Biochemist: The site on this bacterial dehydratase mixes exposed aromatic rings and prolines with charged side chains and loop backbone. How does a small helical binder cover the greasy parts while satisfying the polar ones?

The target is: MCKPGRKGKKVKSFSSPDELLSERGSHLGYSRWIEIDQNRIDLFAEATGDSQWIHVDPQKASEGPFGMTIAHGYLTLSLTNHLLPEIFHVEGISMGINYGTDRVRFPSPVTVGSSVRLGAELLDVTEIEGGVQTVIRLTVEIEGGERPACVVDSLSRFIW

The 63-residue starting binder is: SEAYEKQKKAFEFMIKQLKEEGDEEKEEIIKERLKEFIENAPKMTDDELWDAMWESFKLAWYR

Structure prediction before any mutation:
């Protein structure tokens, strides 16, 4: 028999502007946990040009305050788009638009080998021409940690 | 406190590392932050002590 662990998460589905409006203020759920390994950090460093020792030099980082390398803050932010489809989707739209973000904060580093997951809270929904605009608070949580890796208020538009 | 000593050691590491890198401007900034940390620590929670260290670490290297 398969081991438990990856089953049972239900992705929320919204099929109309009214359904999103009715869920204003609710928490939409969580993604799975994913591990952030050194290879992912190194790839992000190469792609962005941010190859500071805190991210890519395990020997030097072992001497530092966290005992090992840490992920880039922007890597944790960038993972939100990867994980968000595991939490909810909006059916029947002609377009889903990443309109931008408001505040972004990085309250805690993610050490290499740690696992993170995304949580999403629907802070606000407003009507716009042809659809809605949402404000979703995205929280990248660290397994076993009290402080999140990233908190961002993401603005999306859904057009029917 | 245990939290105070841990974060103070982290500040001291940052100053040593910045000195080895030759970054005199950041070295002086972090020295000034350590002075403020020591002065304010008696009024700070463990979370605030950690936050002070983390904010200084971010200023030095987390771009």
């Amino acid at each position: 028999m398969c081991k438990p662990g990856r089953k049972g998460k239900k992705v929320k589905s919204f099929s109309s502007p009214d359904e999103l409006l009715s869920e204003r203020g609710s928490h939409l759920g969580y993604s799975r946990w994913i591990e952030i390994d050194q290879n992912r950090i190194d790839l992000f460093a190469e792609a962005t040009g941010d190859s500071q020792w805190i991210h890519v030099d395990p020997q030097k980082a072992s001497e530092g305050p966290f005992g090992m390398t840490i992920a880039h803050g922007y890597l944790t932010l960038s993972l939100t788009n990867h994980l968000l489809p595991e939490i909810f989707h909006v059916e029947g739209i002609s377009m889903g638009i990443n309109y931008g973000t408001d505040r972004v904060r990085f309250p805690s580093p993610v050490t290499v080998g740690s696992s993170v997951r995304l949580g999403a809270e629907l802070l606000d929904v407003t009507e716009i021409e042809g659809g809605v605009q949402t404000v979703i608070r995205l929280t990248v949580e660290i397994e076993g940690g009290e402080r999140p890796a990233c908190v961002v208020d993401s603005l999306s538009r859904f057009i029917w | 406190s245990e939290a105070y000593e841990k974060q103070k050691k982290a500040f001291e590491f940052m100053i040593k590392q910045l000195k080895e890198e030759g970054d005199e401007e950041k070295e002086e900034i972090i020295k000034e932050r350590l002075k403020e940390f020591i002065e304010n620590a008696p009024k700070m929670t463990d979370d605030e002590l950690w936050d002070a260290m983390w904010e200084s670490f971010k200023l030095a290297w987390y771009r």

Structural biologist: It uses its first and third helices and its tail, facing the target's W53, P65 and F66, the loop from F106 to P109, and R147. Every structure here, and every verdict on binding, is computed rather than measured.

Biochemist: Is R63I an upgrade?

Structural biologist: No, a predicted downgrade. The binder's terminal arginine only grazes the target's D50, Q52 and Y74. Isoleucine packs on the target's H55 and makes a backbone hydrogen bond to G73, but the binder's W61 loses target I54, and its Y62 loses A71 and F106. The new grip seems to cost the neighbours more than it gains.

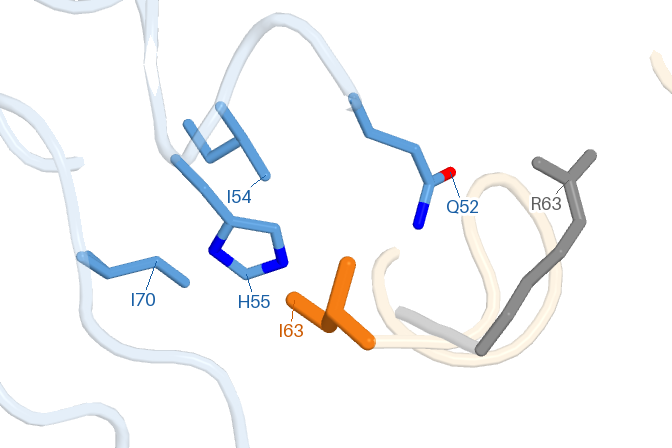
R63I beside target Q52, I54, H55 and I70, with the old side chain gray, the new one orange and target residues blue. In every panel, a dashed line is a polar contact in that particular model; a bond that most other predictions lack is treated as absent in the text.

Biochemist: Does Q17S+F57K reduce affinity for the target?

Structural biologist: Yes, the prediction is far worse, with no reliable placement of the binder. Its Q17 originally lies against target W53, and its F57 against I54, P65 and F66. Serine shortens the reach and lysine brings charge to a greasy patch, so either could be responsible.

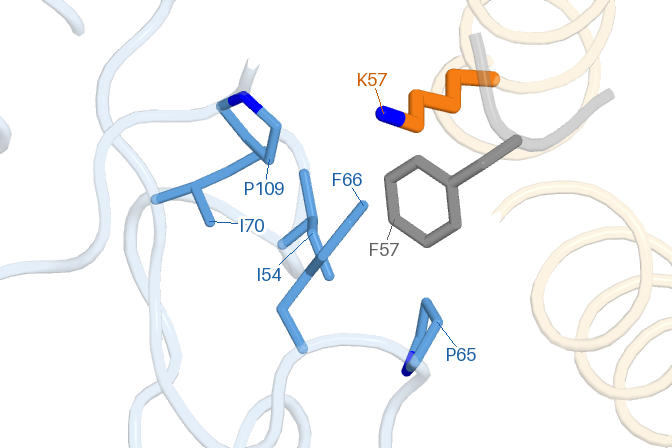
F57K with target I54, P65, F66, I70 and P109.

Biochemist: What's E21P likely to do to binding?

Structural biologist: Likely diminish it greatly. The binder's E21 hydrogen-bonds to target W53, and the mutant has no trustworthy docked structure. Proline cannot make that side-chain bond and may also distort the first helix.

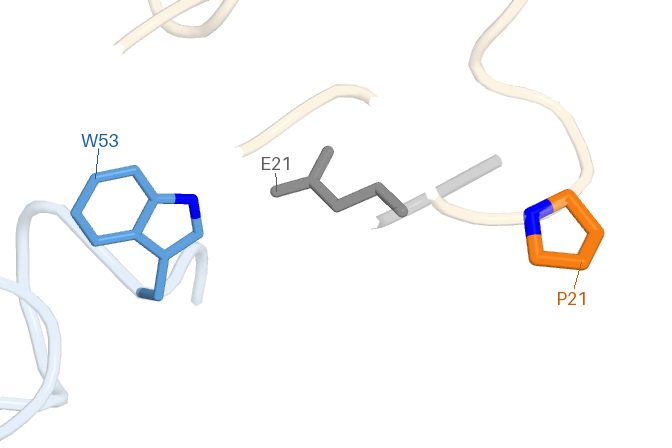
E21P, laid onto the earlier design's pose, near target W53.

Biochemist: How would you classify E21V+D47K: enhancing, neutral or detrimental?

Structural biologist: Strongly detrimental in the prediction, and the binding arrangement becomes uncertain. Valine removes the group that bonds to target W53. The binder's D47 has a salt bridge and a backbone hydrogen bond with target R147, so lysine there could bring like charges together. I can't divide the blame.

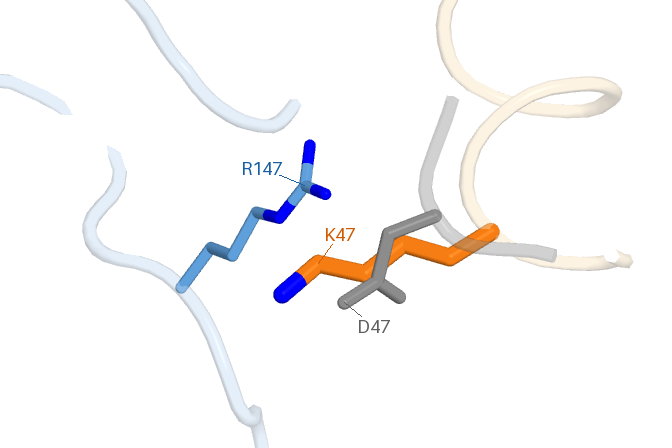
D47K near target R147.

Biochemist: Do you estimate that F57M improves, impairs or maintains binding?

Structural biologist: It likely impairs it. The modelled complex is too uncertain to read new contacts from. Methionine is still hydrophobic, so I infer that the target's I54, P65 and F66 favor the broad, rigid ring they have in the starting design.

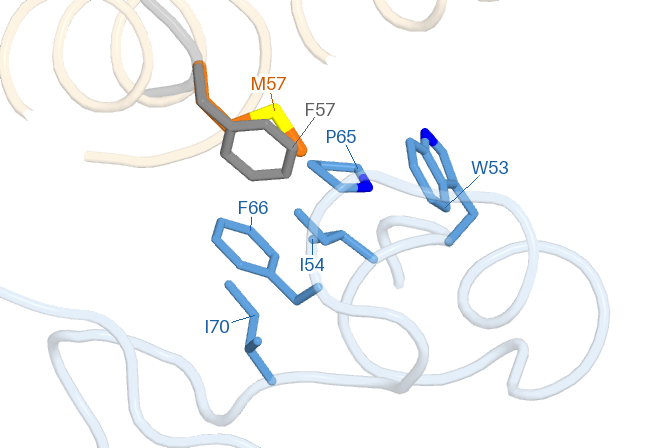
F57M among target W53, I54, P65, F66 and I70.

Biochemist: Is D47T+W50F an upgrade?

Structural biologist: Yes, a predicted upgrade, and it becomes the best design so far. Threonine gives up the bonds to target R147 and just brushes E146. At binder position 50, tryptophan lies on target P109 and R147, whereas phenylalanine lies on P109 and F66. The binder's A10 also gains contact with target P65. Closer hydrophobic packing may outweigh the lost salt bridge, though neither mutation can take the credit alone.

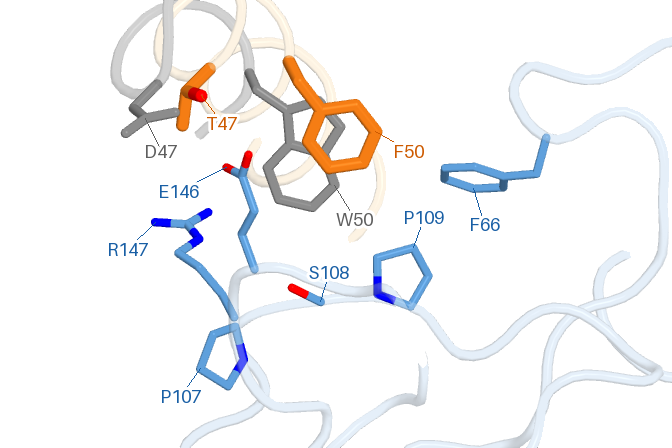
W50F and D47T with target F66, P107, S108, P109, E146 and R147.

Biochemist: On that background, does Y62M reduce affinity?

Structural biologist: No, it raises the predicted affinity, and we keep it. Tyrosine packs on the target's H55, I70, H72, G73 and F106 and hydrogen-bonds to the A71 and G73 backbone, while methionine only skims I54, I70 and G73. The binder's R63, however, leaves target Q52 for a salt bridge with D50 and a hydrogen bond to the G49 backbone, and its W61 loses a backbone bond to Q52. Perhaps the tail settles more comfortably, but the contacts don't fully explain the gain.

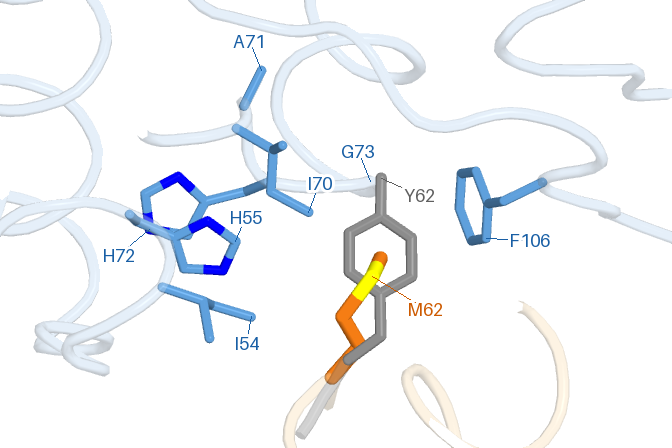
Y62M with target I54, H55, I70, A71, H72, G73 and F106.

Biochemist: What's E21L+F57L likely to do?

Structural biologist: Likely diminish binding severely, leaving no dependable model of the complex. One leucine removes the hydrogen bond to target W53, and the other replaces the ring against target I54, P65 and F66. Either loss could matter.

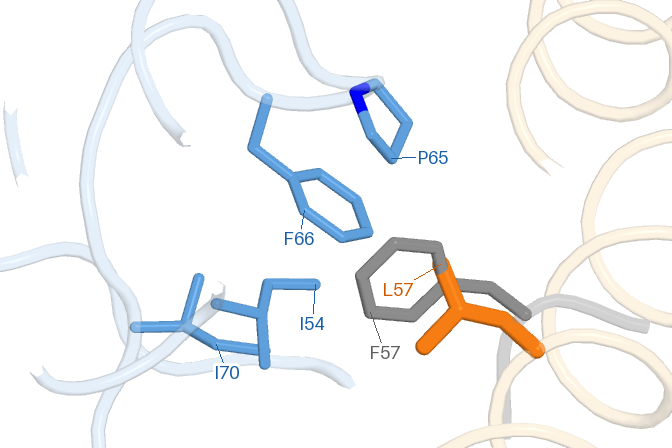
F57L among target I54, P65, F66 and I70.

Biochemist: Is K9S enhancing, neutral or detrimental?

Structural biologist: Neutral, as predicted, so we keep the lysine. Neither side chain makes lasting contact with the target, which probably explains the tolerance. The binder's R63 loses its bond to the target's G49 backbone at no evident cost.

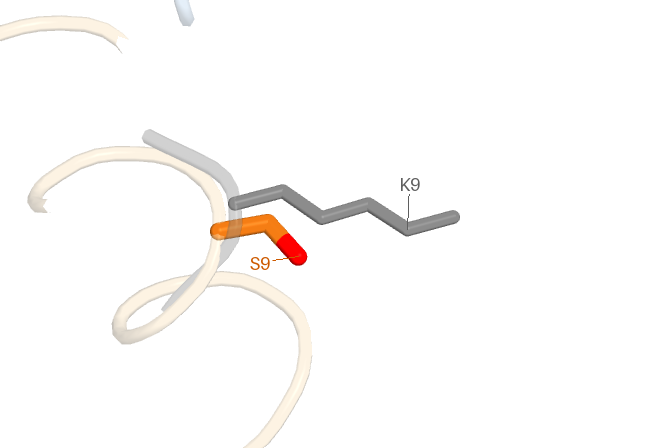
K9S, with no target residue close enough to be drawn.

Biochemist: Would F50L improve, impair or maintain binding?

Structural biologist: It likely impairs it badly. Phenylalanine touches target F66 and P109, while leucine holds on to nothing steadily. Despite some new packing elsewhere, the binder's E21 loses its bond to target W53, and its W61 loses I54. This position seems to need an aromatic ring's reach.

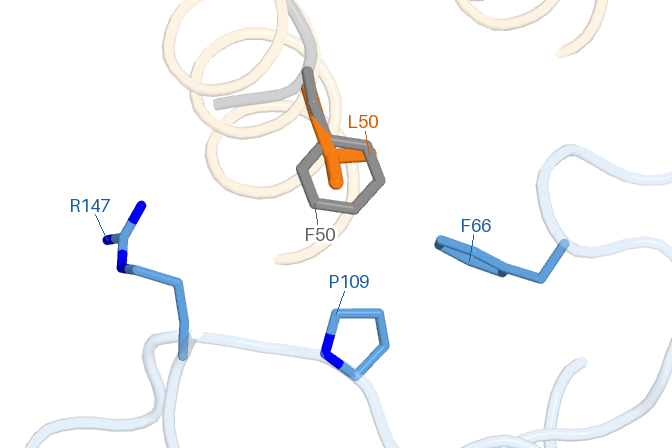
F50L with target F66, P109 and R147.

Biochemist: Is Q17R+I29L an upgrade?

Structural biologist: No, more of a sidegrade in the prediction, and it isn't adopted. Arginine keeps glutamine's packing on target W53 and adds a salt bridge to target E63. Binder position 29, in the second helix, has no stable target contact either way. The new charge pair may barely repay the cost of shedding water.

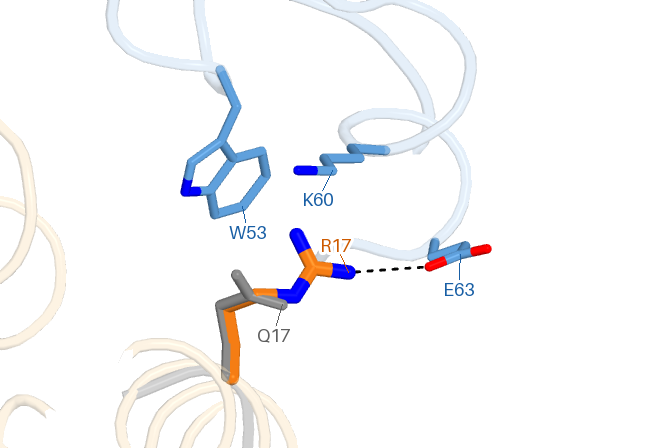
Q17R with target W53, K60 and E63.

Biochemist: Does A10M reduce affinity?

Structural biologist: Yes, it sharply reduces predicted affinity. Alanine and methionine both pack on target P65, and the visible loss is the salt bridge from the binder's R63 to target D50. A long side chain might shift how the first helix sits, but the contacts hardly account for so large a drop.

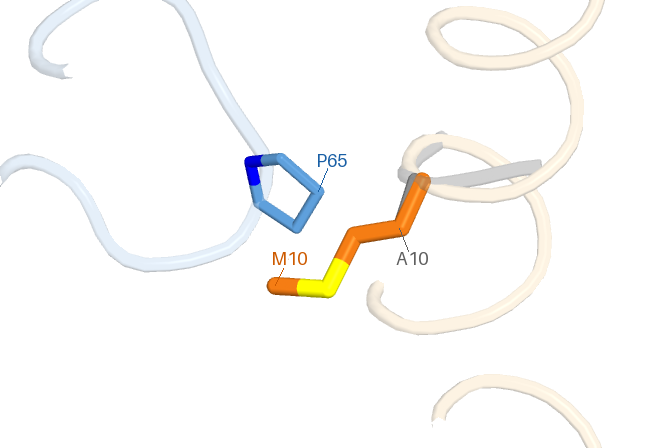
A10M beside target P65.

Biochemist: What's A10D likely to do?

Structural biologist: Likely enhance binding, and it joins the best design so far. Aspartate keeps alanine's contact with target P65, and the binder's K6 gains a hydrogen bond to that proline's backbone. Sitting one helical turn away, the short acid may steer the lysine into place, which methionine could not do by charge.

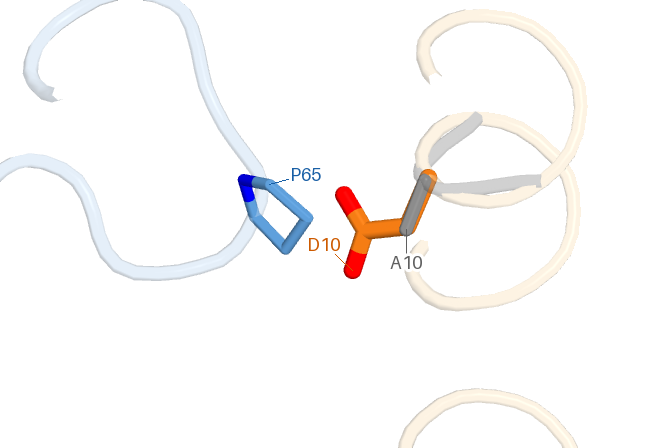
A10D beside target P65.

Biochemist: How would you classify F57V?

Structural biologist: Highly detrimental to predicted binding. Phenylalanine now spans target I54, P65, F66 and I70, whereas valine reaches only I54 and F66. The binder's K6 and F13 lose target P65, and its M53 loses F66. Its M62 gains target H55 and H72, apparently too little to compensate. The ring seems to support the packing around it.

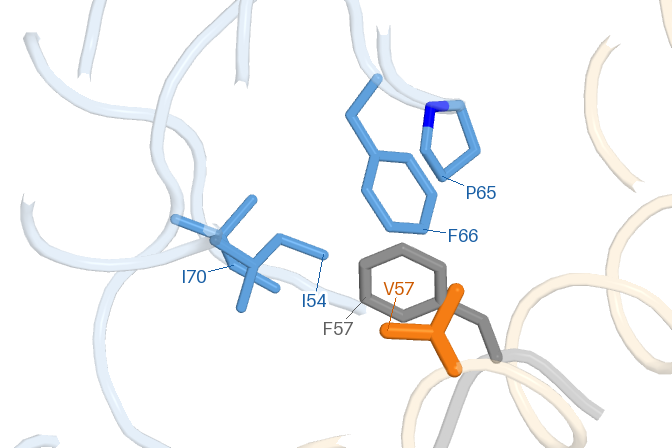
F57V among target I54, P65, F66 and I70.

Biochemist: Does Q17R+D51E improve, impair or maintain binding?

Structural biologist: It likely maintains it, so the best design so far stands. Arginine stays on target W53 and trades contact with K60 for a salt bridge to E63. Glutamate preserves aspartate's salt bridge to target R147, and the binder's M62 gains packing on target I54. The essential chemistry appears unchanged.

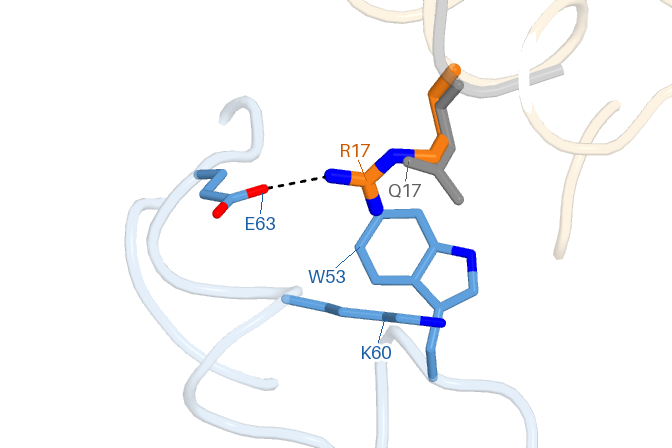
Q17R with target W53, K60 and E63.

Biochemist: Is W61L an upgrade?

Structural biologist: No, a large predicted downgrade. Tryptophan packs on the target's Q52, W53 and I54, while leucine offers only a backbone hydrogen bond to Q52. The binder's M62 gains target I70, but its Q17 and E21 both lose target W53, and its W54 loses P107. The large ring probably helps seat both helices.

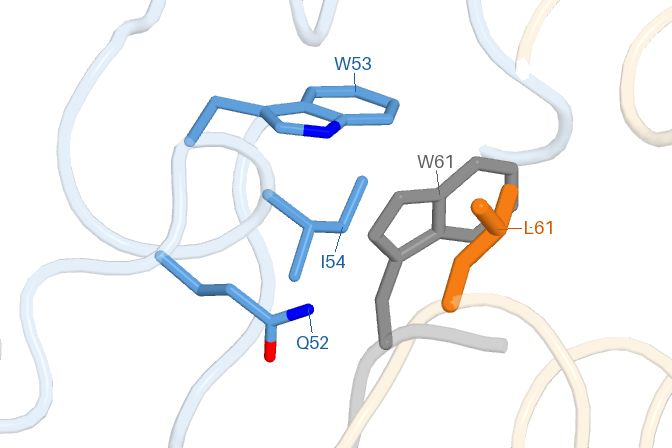
W61L with target Q52, W53 and I54.

Biochemist: Which design comes out best overall?

Structural biologist: The one carrying A10D+D47T+W50F+Y62M. It is predicted to bind far better than the start, with a confidently modelled interface.

Its sequence is: SEAYEKQKKDFEFMIKQLKEEGDEEKEEIIKERLKEFIENAPKMTDTELFDAMWESFKLAWMR

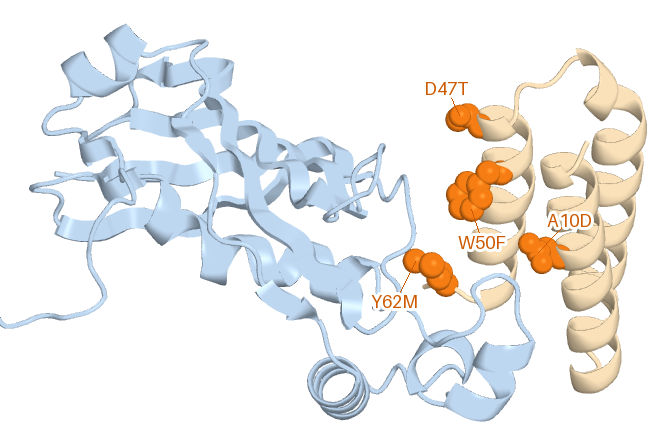
The final complex, with the target pale blue, the binder pale orange and side chains that differ from the start as orange spheres.

Biochemist: So what does this target want from a binder?

Structural biologist: The predictions favor an aromatic face on the third helix. The binder's F50 covers target F66 and P109, its F57 spans I54, P65, F66 and I70, and its W61 rests on Q52, W53 and I54. Aliphatic replacements fare worse at each. The binder's W54 packs on the target's P107 to P109 stretch and bonds to the F106 and P107 backbone, while its F13 and M53 help enclose target P65, though none of these is mutated here.

Around that core, the predictions favor polar partners: binder E21 for target W53, an acid at binder position 51 for R147, and binder K6 and K58 for the P65 and F106 backbone. Position 10 on the binder does best with a short acid, position 17 appears to accept glutamine or arginine, and the tail prefers methionine to tyrosine at 62 and arginine to isoleucine at 63.

They argue against shrinking the rings at binder positions 57 and 61, leucine at 50, methionine at 10 and proline at 21. Nor should you expect a gain just from adding a salt bridge at the rim.